Our target was the sulfur carrier subunit of molybdopterin synthase from Prochlorococcus marinus: MKNNTSQIKVLLFAELSEKYGWDEKYLSLDLIEDKKAKSILKHININVAHQSIIVAINKEISSLEATVKDNDEVAFMPIFTGG

We started from this nanobody: QVQLVESGGGLVQAGGSLRLSCAASGRTSDIYNMGWYRQAPGKQRELVAAIILREFTKYGDFVKGRFTISRGNAKNTVYLQMNSLSVEDTAVYYCAAISRGGFGGNLDDPSNWDYWGQGTQVTVSS

The two are predicted to dock like this:
């Protein structure tokens, strides 16, 4: 491990936060092998279909295939369908 | 139910700047997601910028850092600051909103947006 500063902040919004019981966690980026946003979901055991989730990196909406860097803020939000 | 009113359009020289405003009124308690589309003559309507859950932004690829979406102090107002304008930016600019908490699918798809303003013309002259 390089040092203890290789971290990301992970945020959950709306029903994701309610279902999993938290809204903010810090993670070591070294635990995410490919450094991709979708792999963070797997690591934190959030089991939802990728088409039902939006990710934002540093407040900008991004792809689940996007690469995450040290000190990034990664927010996961549910997609809703119109009623 | 919800009305969107754009303002700030007009004529501007290439290289110049404009700031568009959009105010939402009516039943706005669930309006967390607002954005801007534009439509040039003979072209399809395209996403310019969106601000989702009052915080998260998305920009169309053509923006290339020239435009910025922001929220006003009034919670149902958004602005579009447009800098380094070129003739290719000439279009009618539409404010749009999604009324439900959260947001639908692909923000680039106009059918996912529930409310639309009447549009404001932006004309960039050389």
């Amino acid at each position: 491990m390089k040092n203890n500063t290789s971290q990301i902040k992970v945020l959950l919004f709306a029903e994701l936060s309610e279902k999993y019981g938290w809204d903010e966690k810090y993670l070591s980026l070294d635990l995410i092998e490919d450094k991709k946003a979708k792999s963070i979901l797997k690591h934190i055991n959030i089991n939802v279909a990728h088409q039902s989730i939006i990710v934002a990196i540093n407040k900008e909406i991004s792809s689940l295939e996007a690469t995450v860097k040290d000190n990034d803020e990664v927010a996961f939000m549910p997609i809703f369908t119109g009623g | 139910q919800v009305q969107l009113v754009e303002s700030g359009g007009g004529l501007v020289q290439a290289g110049g700047s404009l700031r568009l405003s959009c105010a939402a009124s009516g039943r706005t308690s669930d309006i967390y997601n607002m954005g801007w589309y534009r439509q040039a003559p003979g072209k399809q309507r395209e996403l310019v910028a969106a601000i989702i859950l009052r915080e998260f932004t998305k920009y169309g690829d053509f923006v290339k850092g020239r435009f910025t979406i922001s929220r006003g102090n009034a919670k149902n107002t958004v602005y579009l600051q447009m800098n380094s304008l070129s003739v290719e930016d000439t279009a009618v600019y539409y404010c749009a909103a999604i009324s439900r908490g959260g947001f639908g699918g692909n923000l680039d798809d106009p059918s996912n947006w529930d409310y639309w303003g009447q549009g404001t013309q932006v004309t960039v002259s050389s």

Every structure and binding effect here was computed, and none was measured. Residues are numbered sequentially along each chain, without an antibody scheme.

The nanobody sat on the target through two loops. In CDR2, F56 lay against target F13, A56, K59, A75 and M77, while T57 paired its backbone with target K59 and I61. In CDR3, F103 rested on target I54 and M77. Each mutant was built on, and compared with, the best design so far, which we'll call the reference.

## Mutant 1

E55->Q with N106->D gave a predicted gain, and both were carried forward. Binder E55 had formed a salt bridge with target K59, but also lay near the negative target E73. Glutamine only grazed target F13 and K59, so relief from repulsion may have outweighed the lost bridge. Binder position 106 made no lasting contact either way, though its contribution wasn't separated.

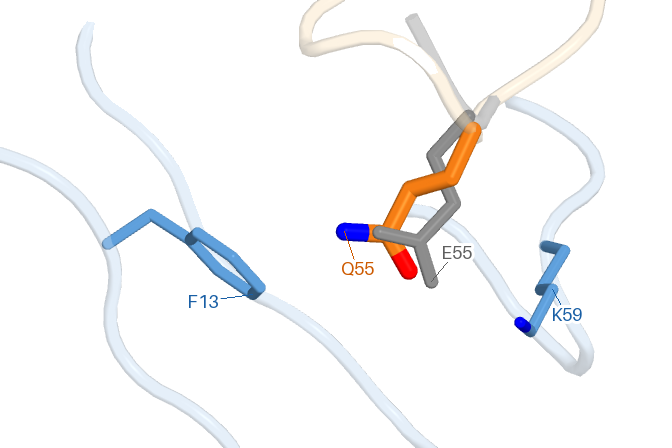
E55->Q near target F13 and K59, with the old side chain gray, the new one orange and the target blue. Throughout, dashed lines are the polar contacts of just the one model drawn; the text counts only contacts that most of the models share.

## Mutant 2

With Q55->Y and F56->Y, predicted affinity fell sharply. The nanobody could no longer be placed reliably. Binder F56 had occupied a largely nonpolar patch, where a hydroxyl might be costly to bury, but either mutation could have been responsible.

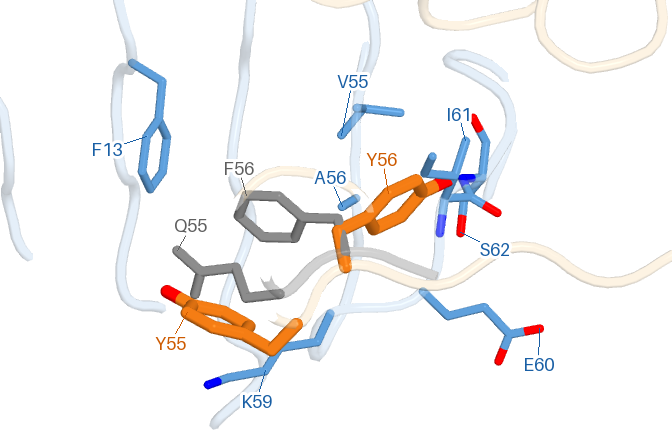
Q55->Y and F56->Y laid onto the earlier pose, near target F13, A56, K59 and I61.

## Mutant 3

Q55->Y with R100->E brought a large predicted gain and became the reference. Where glutamine had hardly made contact, tyrosine lay against target L11, F13, K59, E73 and A75 and hydrogen-bonded to E73. Its ring and hydroxyl plausibly suited this mix of greasy and charged neighbours.

Binder F56 picked up target F76 and left K59, while binder I52 and K58 eased off target I61. Position 100 had no stable contact before or after, so the contacts pointed to tyrosine, without isolating it.

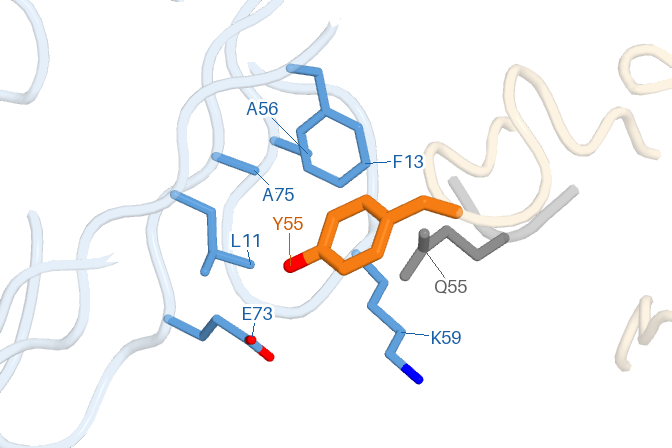
Q55->Y among target L11, F13, K59, E73 and A75.

## Mutant 4

F103->M with L107->I was predicted to be very harmful. Binder F103 had rested on target I54 and M77, whereas L107 had only brushed target I61. No dependable arrangement emerged. Losing the flat ring was the likelier cause, though neither mutation was tried alone.

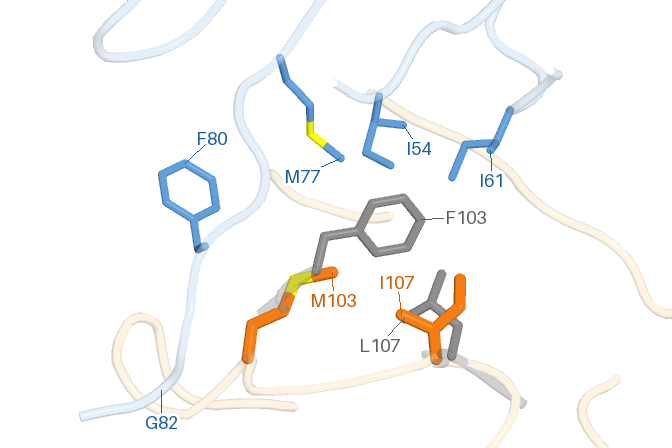
F103->M and L107->I laid onto the earlier pose, near target I54, I61 and M77.

## Mutant 5

G104->A was predicted to be harmless, and the reference kept its glycine. That glycine had made a backbone hydrogen bond with target F80, while alanine leaned on target I54 instead. Perhaps the trade was about even.

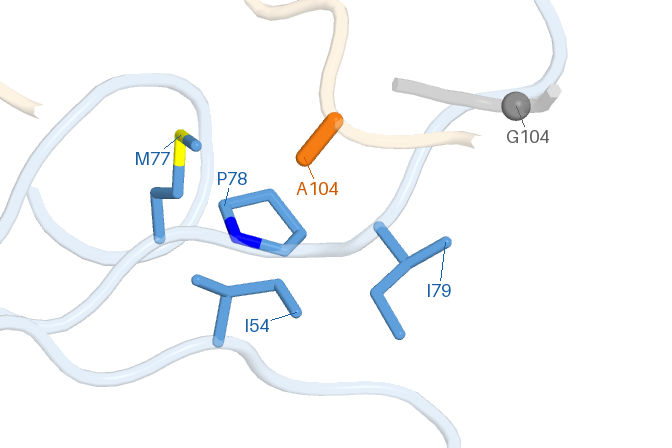
G104->A near target I54, M77 and I79, with the old binder laid onto the new pose.

## Mutant 6

L53->A with F56->V produced a large predicted loss. Both original side chains had touched target F13 and M77. Shrinking them together probably removed too much hydrophobic surface, and the nanobody's placement became uncertain.

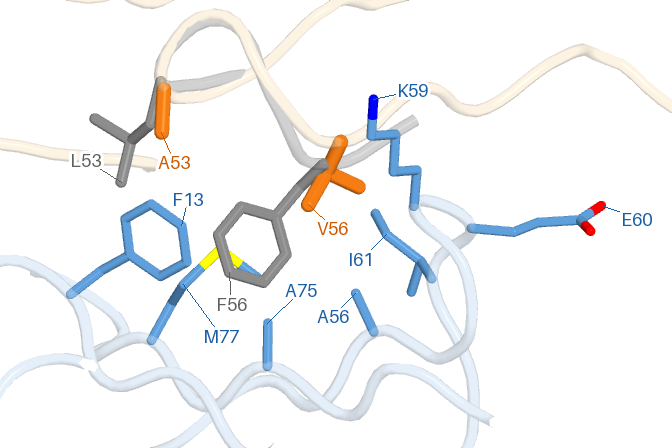
L53->A and F56->V near target F13, A56 and M77.

## Mutant 7

Next came Y55->A with F56->M, and predicted affinity fell steeply. The two rings had covered target L11, F13, A75 and M77 between them. A methyl group and a flexible chain presumably couldn't replace them, and no convincing complex was found.

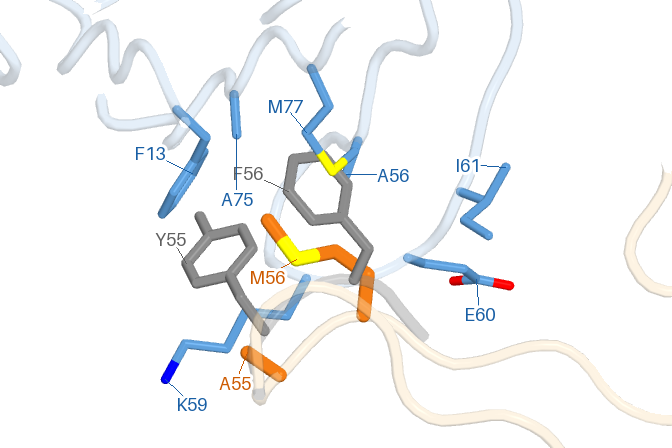
Y55->A and F56->M near target F13, A75 and M77.

## Mutant 8

T57->A with G102->V was a large predicted loss. Alanine preserved the backbone pairing with target K59 and I61, but lacked threonine's extra hydrogen bond to the K59 backbone. Valine pressed on target F80, which glycine had only skimmed. The missing hydroxyl or a stiffer CDR3 might explain the result.

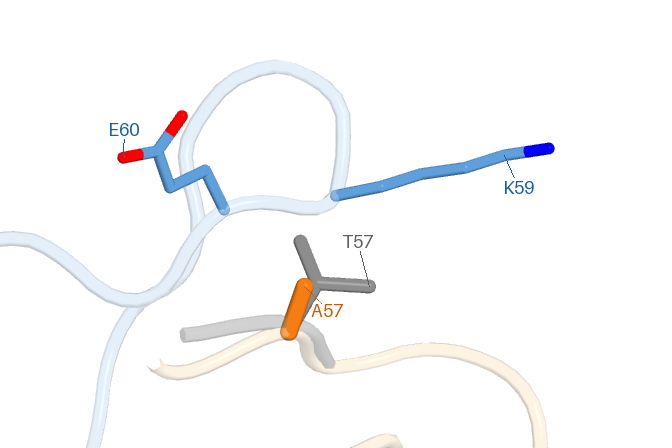
T57->A beside target K59 and E60.

## Mutant 9

F56->R with G101->P was predicted to be strongly harmful, leaving no trustworthy fit. Arginine would bring charge into the nonpolar patch around target A56 and A75. Proline might also have distorted CDR3 where glycine had lightly touched target F80.

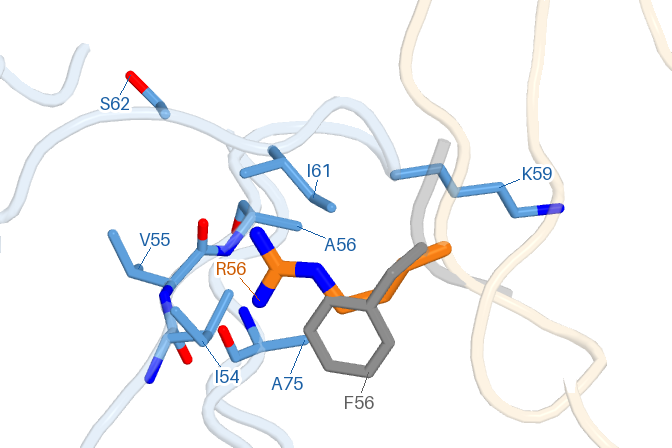
F56->R laid onto the earlier pose, near target A56, I61 and A75.

## Mutant 10

With F56->Y alone, predicted affinity fell sharply. Phenylalanine had nestled among target F13, A56, I61, A75, F76 and M77, and one added hydroxyl left the placement unresolved. The site probably lacked room or a polar partner for it, which could also explain mutant 2.

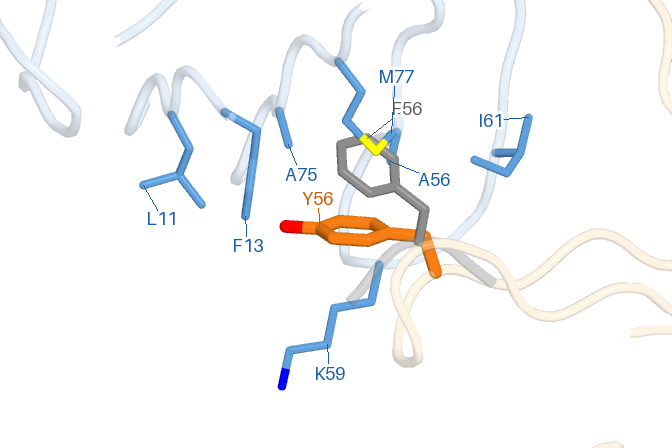
F56->Y among target F13, A56, I61, A75 and M77.

## Mutant 11

A large predicted loss followed Y55->R with F56->L. Arginine might in principle have paired with target E73, but it would also have approached the positive target K59. Both rings that had touched target F13 were gone, and no reliable structure remained to distinguish these effects.

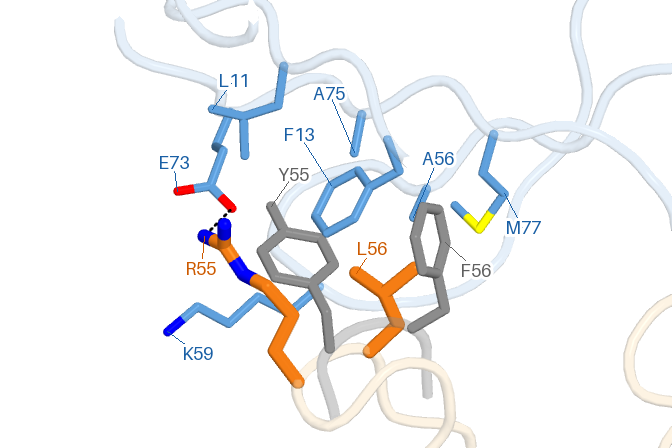
Y55->R and F56->L near target F13, K59 and E73.

## Mutant 12

Y55->W with E100->L was predicted to be very harmful, and the complex was poorly defined. Binder E100 had held no steady contact, so suspicion fell on tryptophan. It is bulkier than tyrosine and lacks the hydroxyl suited to target E73.

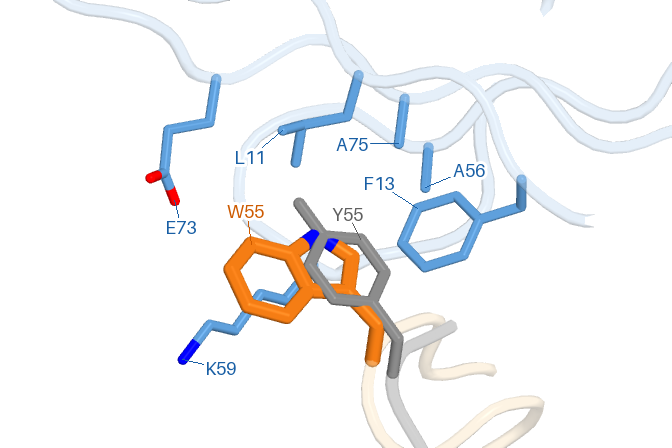
Y55->W near target L11, F13 and E73.

## Mutant 13

K58->Y alone caused a large predicted loss. Lysine had just grazed target I61, and tyrosine actually made fuller contact with it. The contacts didn't explain this one.

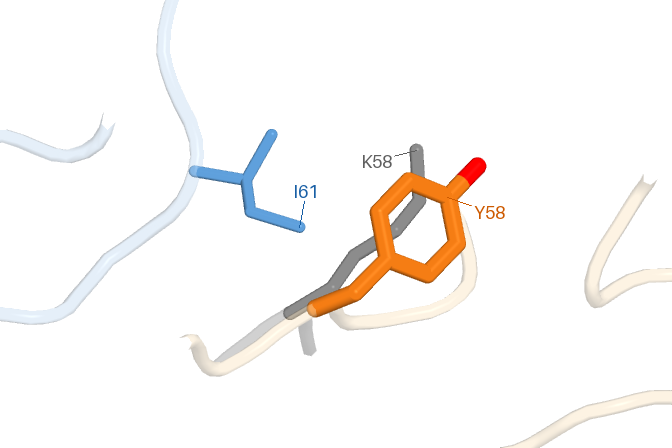
K58->Y beside target I61.

## Mutant 14

After L53->D with F56->I, predicted affinity fell a long way, and no clear placement survived. Aspartate offered a charge where leucine had covered the hydrophobic target F13 and M77, while isoleucine removed the neighbouring ring. Either could have hurt.

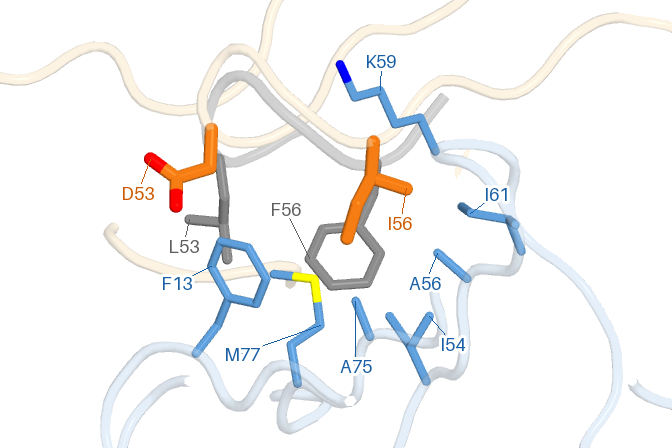
L53->D and F56->I near target F13, A56 and M77.

## Mutant 15

F56->I by itself was also a large predicted loss. Although isoleucine is hydrophobic, the nanobody found no secure seat. The patch between target F13, I61 and M77 apparently needed phenylalanine's reach and flat shape as well.

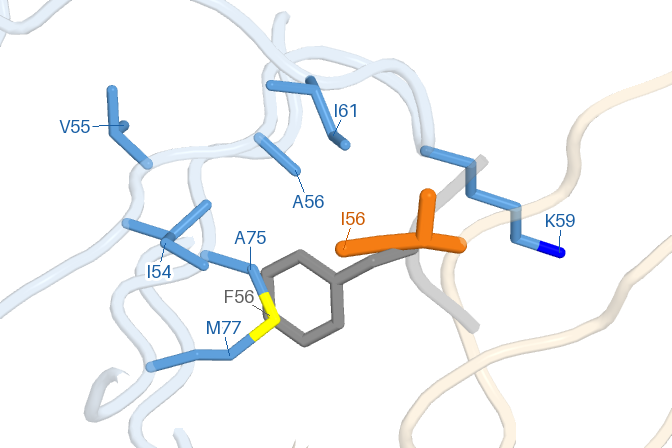
F56->I near target A56, I61, A75 and M77.

## Mutant 16

Y55->L with G104->E was predicted to be severely harmful, with no credible arrangement. Leucine couldn't reproduce tyrosine's hydrogen bond to target E73. Glutamate, replacing the glycine bonded to target F80, may have put a charge in nonpolar surroundings.

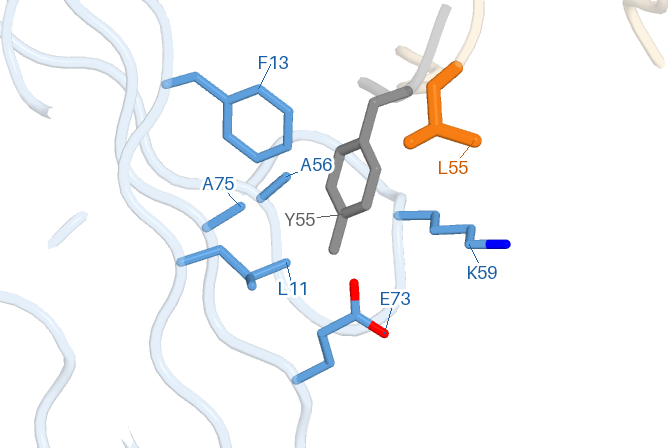
Y55->L near target L11, F13 and E73.

## Mutant 17

With G104->L, predicted affinity rose greatly, making this the reference. Glycine's backbone hydrogen bond to target F80 gave way to one with I79, and leucine settled against target M77 and I79. Binder F103 also gained contact with target I79. Leucine seemingly reached hydrophobic surface that alanine had been too short to cover.

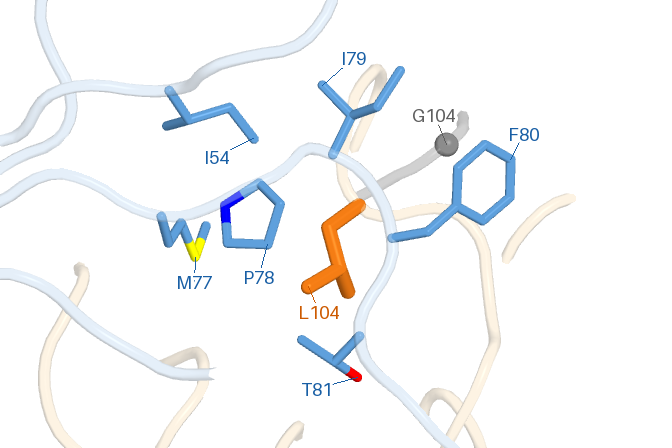
G104->L near target M77, I79 and F80.

## Mutant 18

Y55->E gave a large predicted loss. The salt bridge to target K59 returned, but tyrosine's broad packing and its bond to target E73 disappeared. Among other shifts, binder L53 left target F13 and binder F56 left target F76. New contacts, including a backbone bond from binder G101 to target T81, evidently didn't compensate.

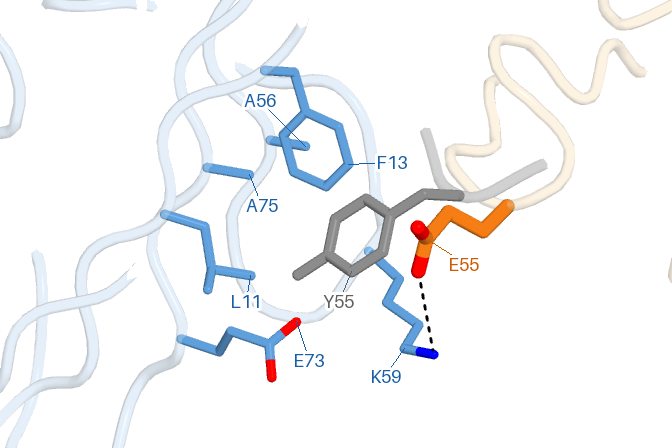
Y55->E near target F13, K59 and E73.

## The final design

The best design was mutant 17, a large predicted gain over the start. It carried E55->Y, R100->E, G104->L and N106->D: QVQLVESGGGLVQAGGSLRLSCAASGRTSDIYNMGWYRQAPGKQRELVAAIILRYFTKYGDFVKGRFTISRGNAKNTVYLQMNSLSVEDTAVYYCAAISEGGFLGDLDDPSNWDYWGQGTQVTVSS

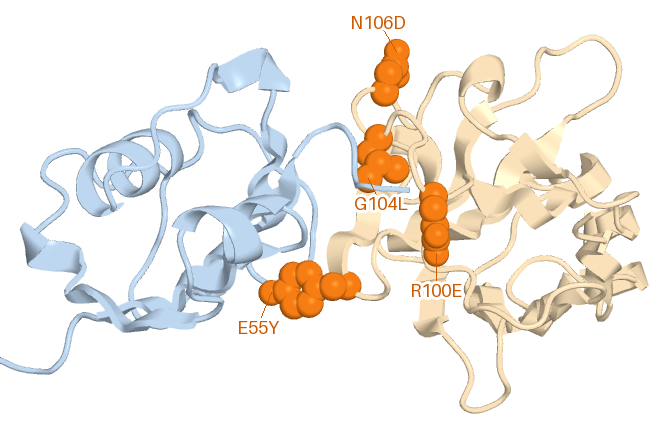
The final complex, with the target pale blue, the binder pale orange and the changed side chains as orange spheres.

So what did this target want? In CDR2, the predictions favored tyrosine at 55, covering target L11 and F13 and bonding to E73, beside phenylalanine at 56 on the nonpolar strand surface. The best design also kept hydrophobic I52 and L53 against target M77, and T57 paired with the target backbone. In CDR3, the predictions favored leucine at 104 against target M77 and I79, with binder F103 retained over target I79 and F80. The acidic residues at binder 100 and 106 were never shown to help on their own.

The predictions argued against replacing binder F56, even with tyrosine or isoleucine, and against glutamate at 55 or tyrosine at 58. Changes at 53, 57 and 101 to 103 also looked risky, although that evidence came only from paired mutations.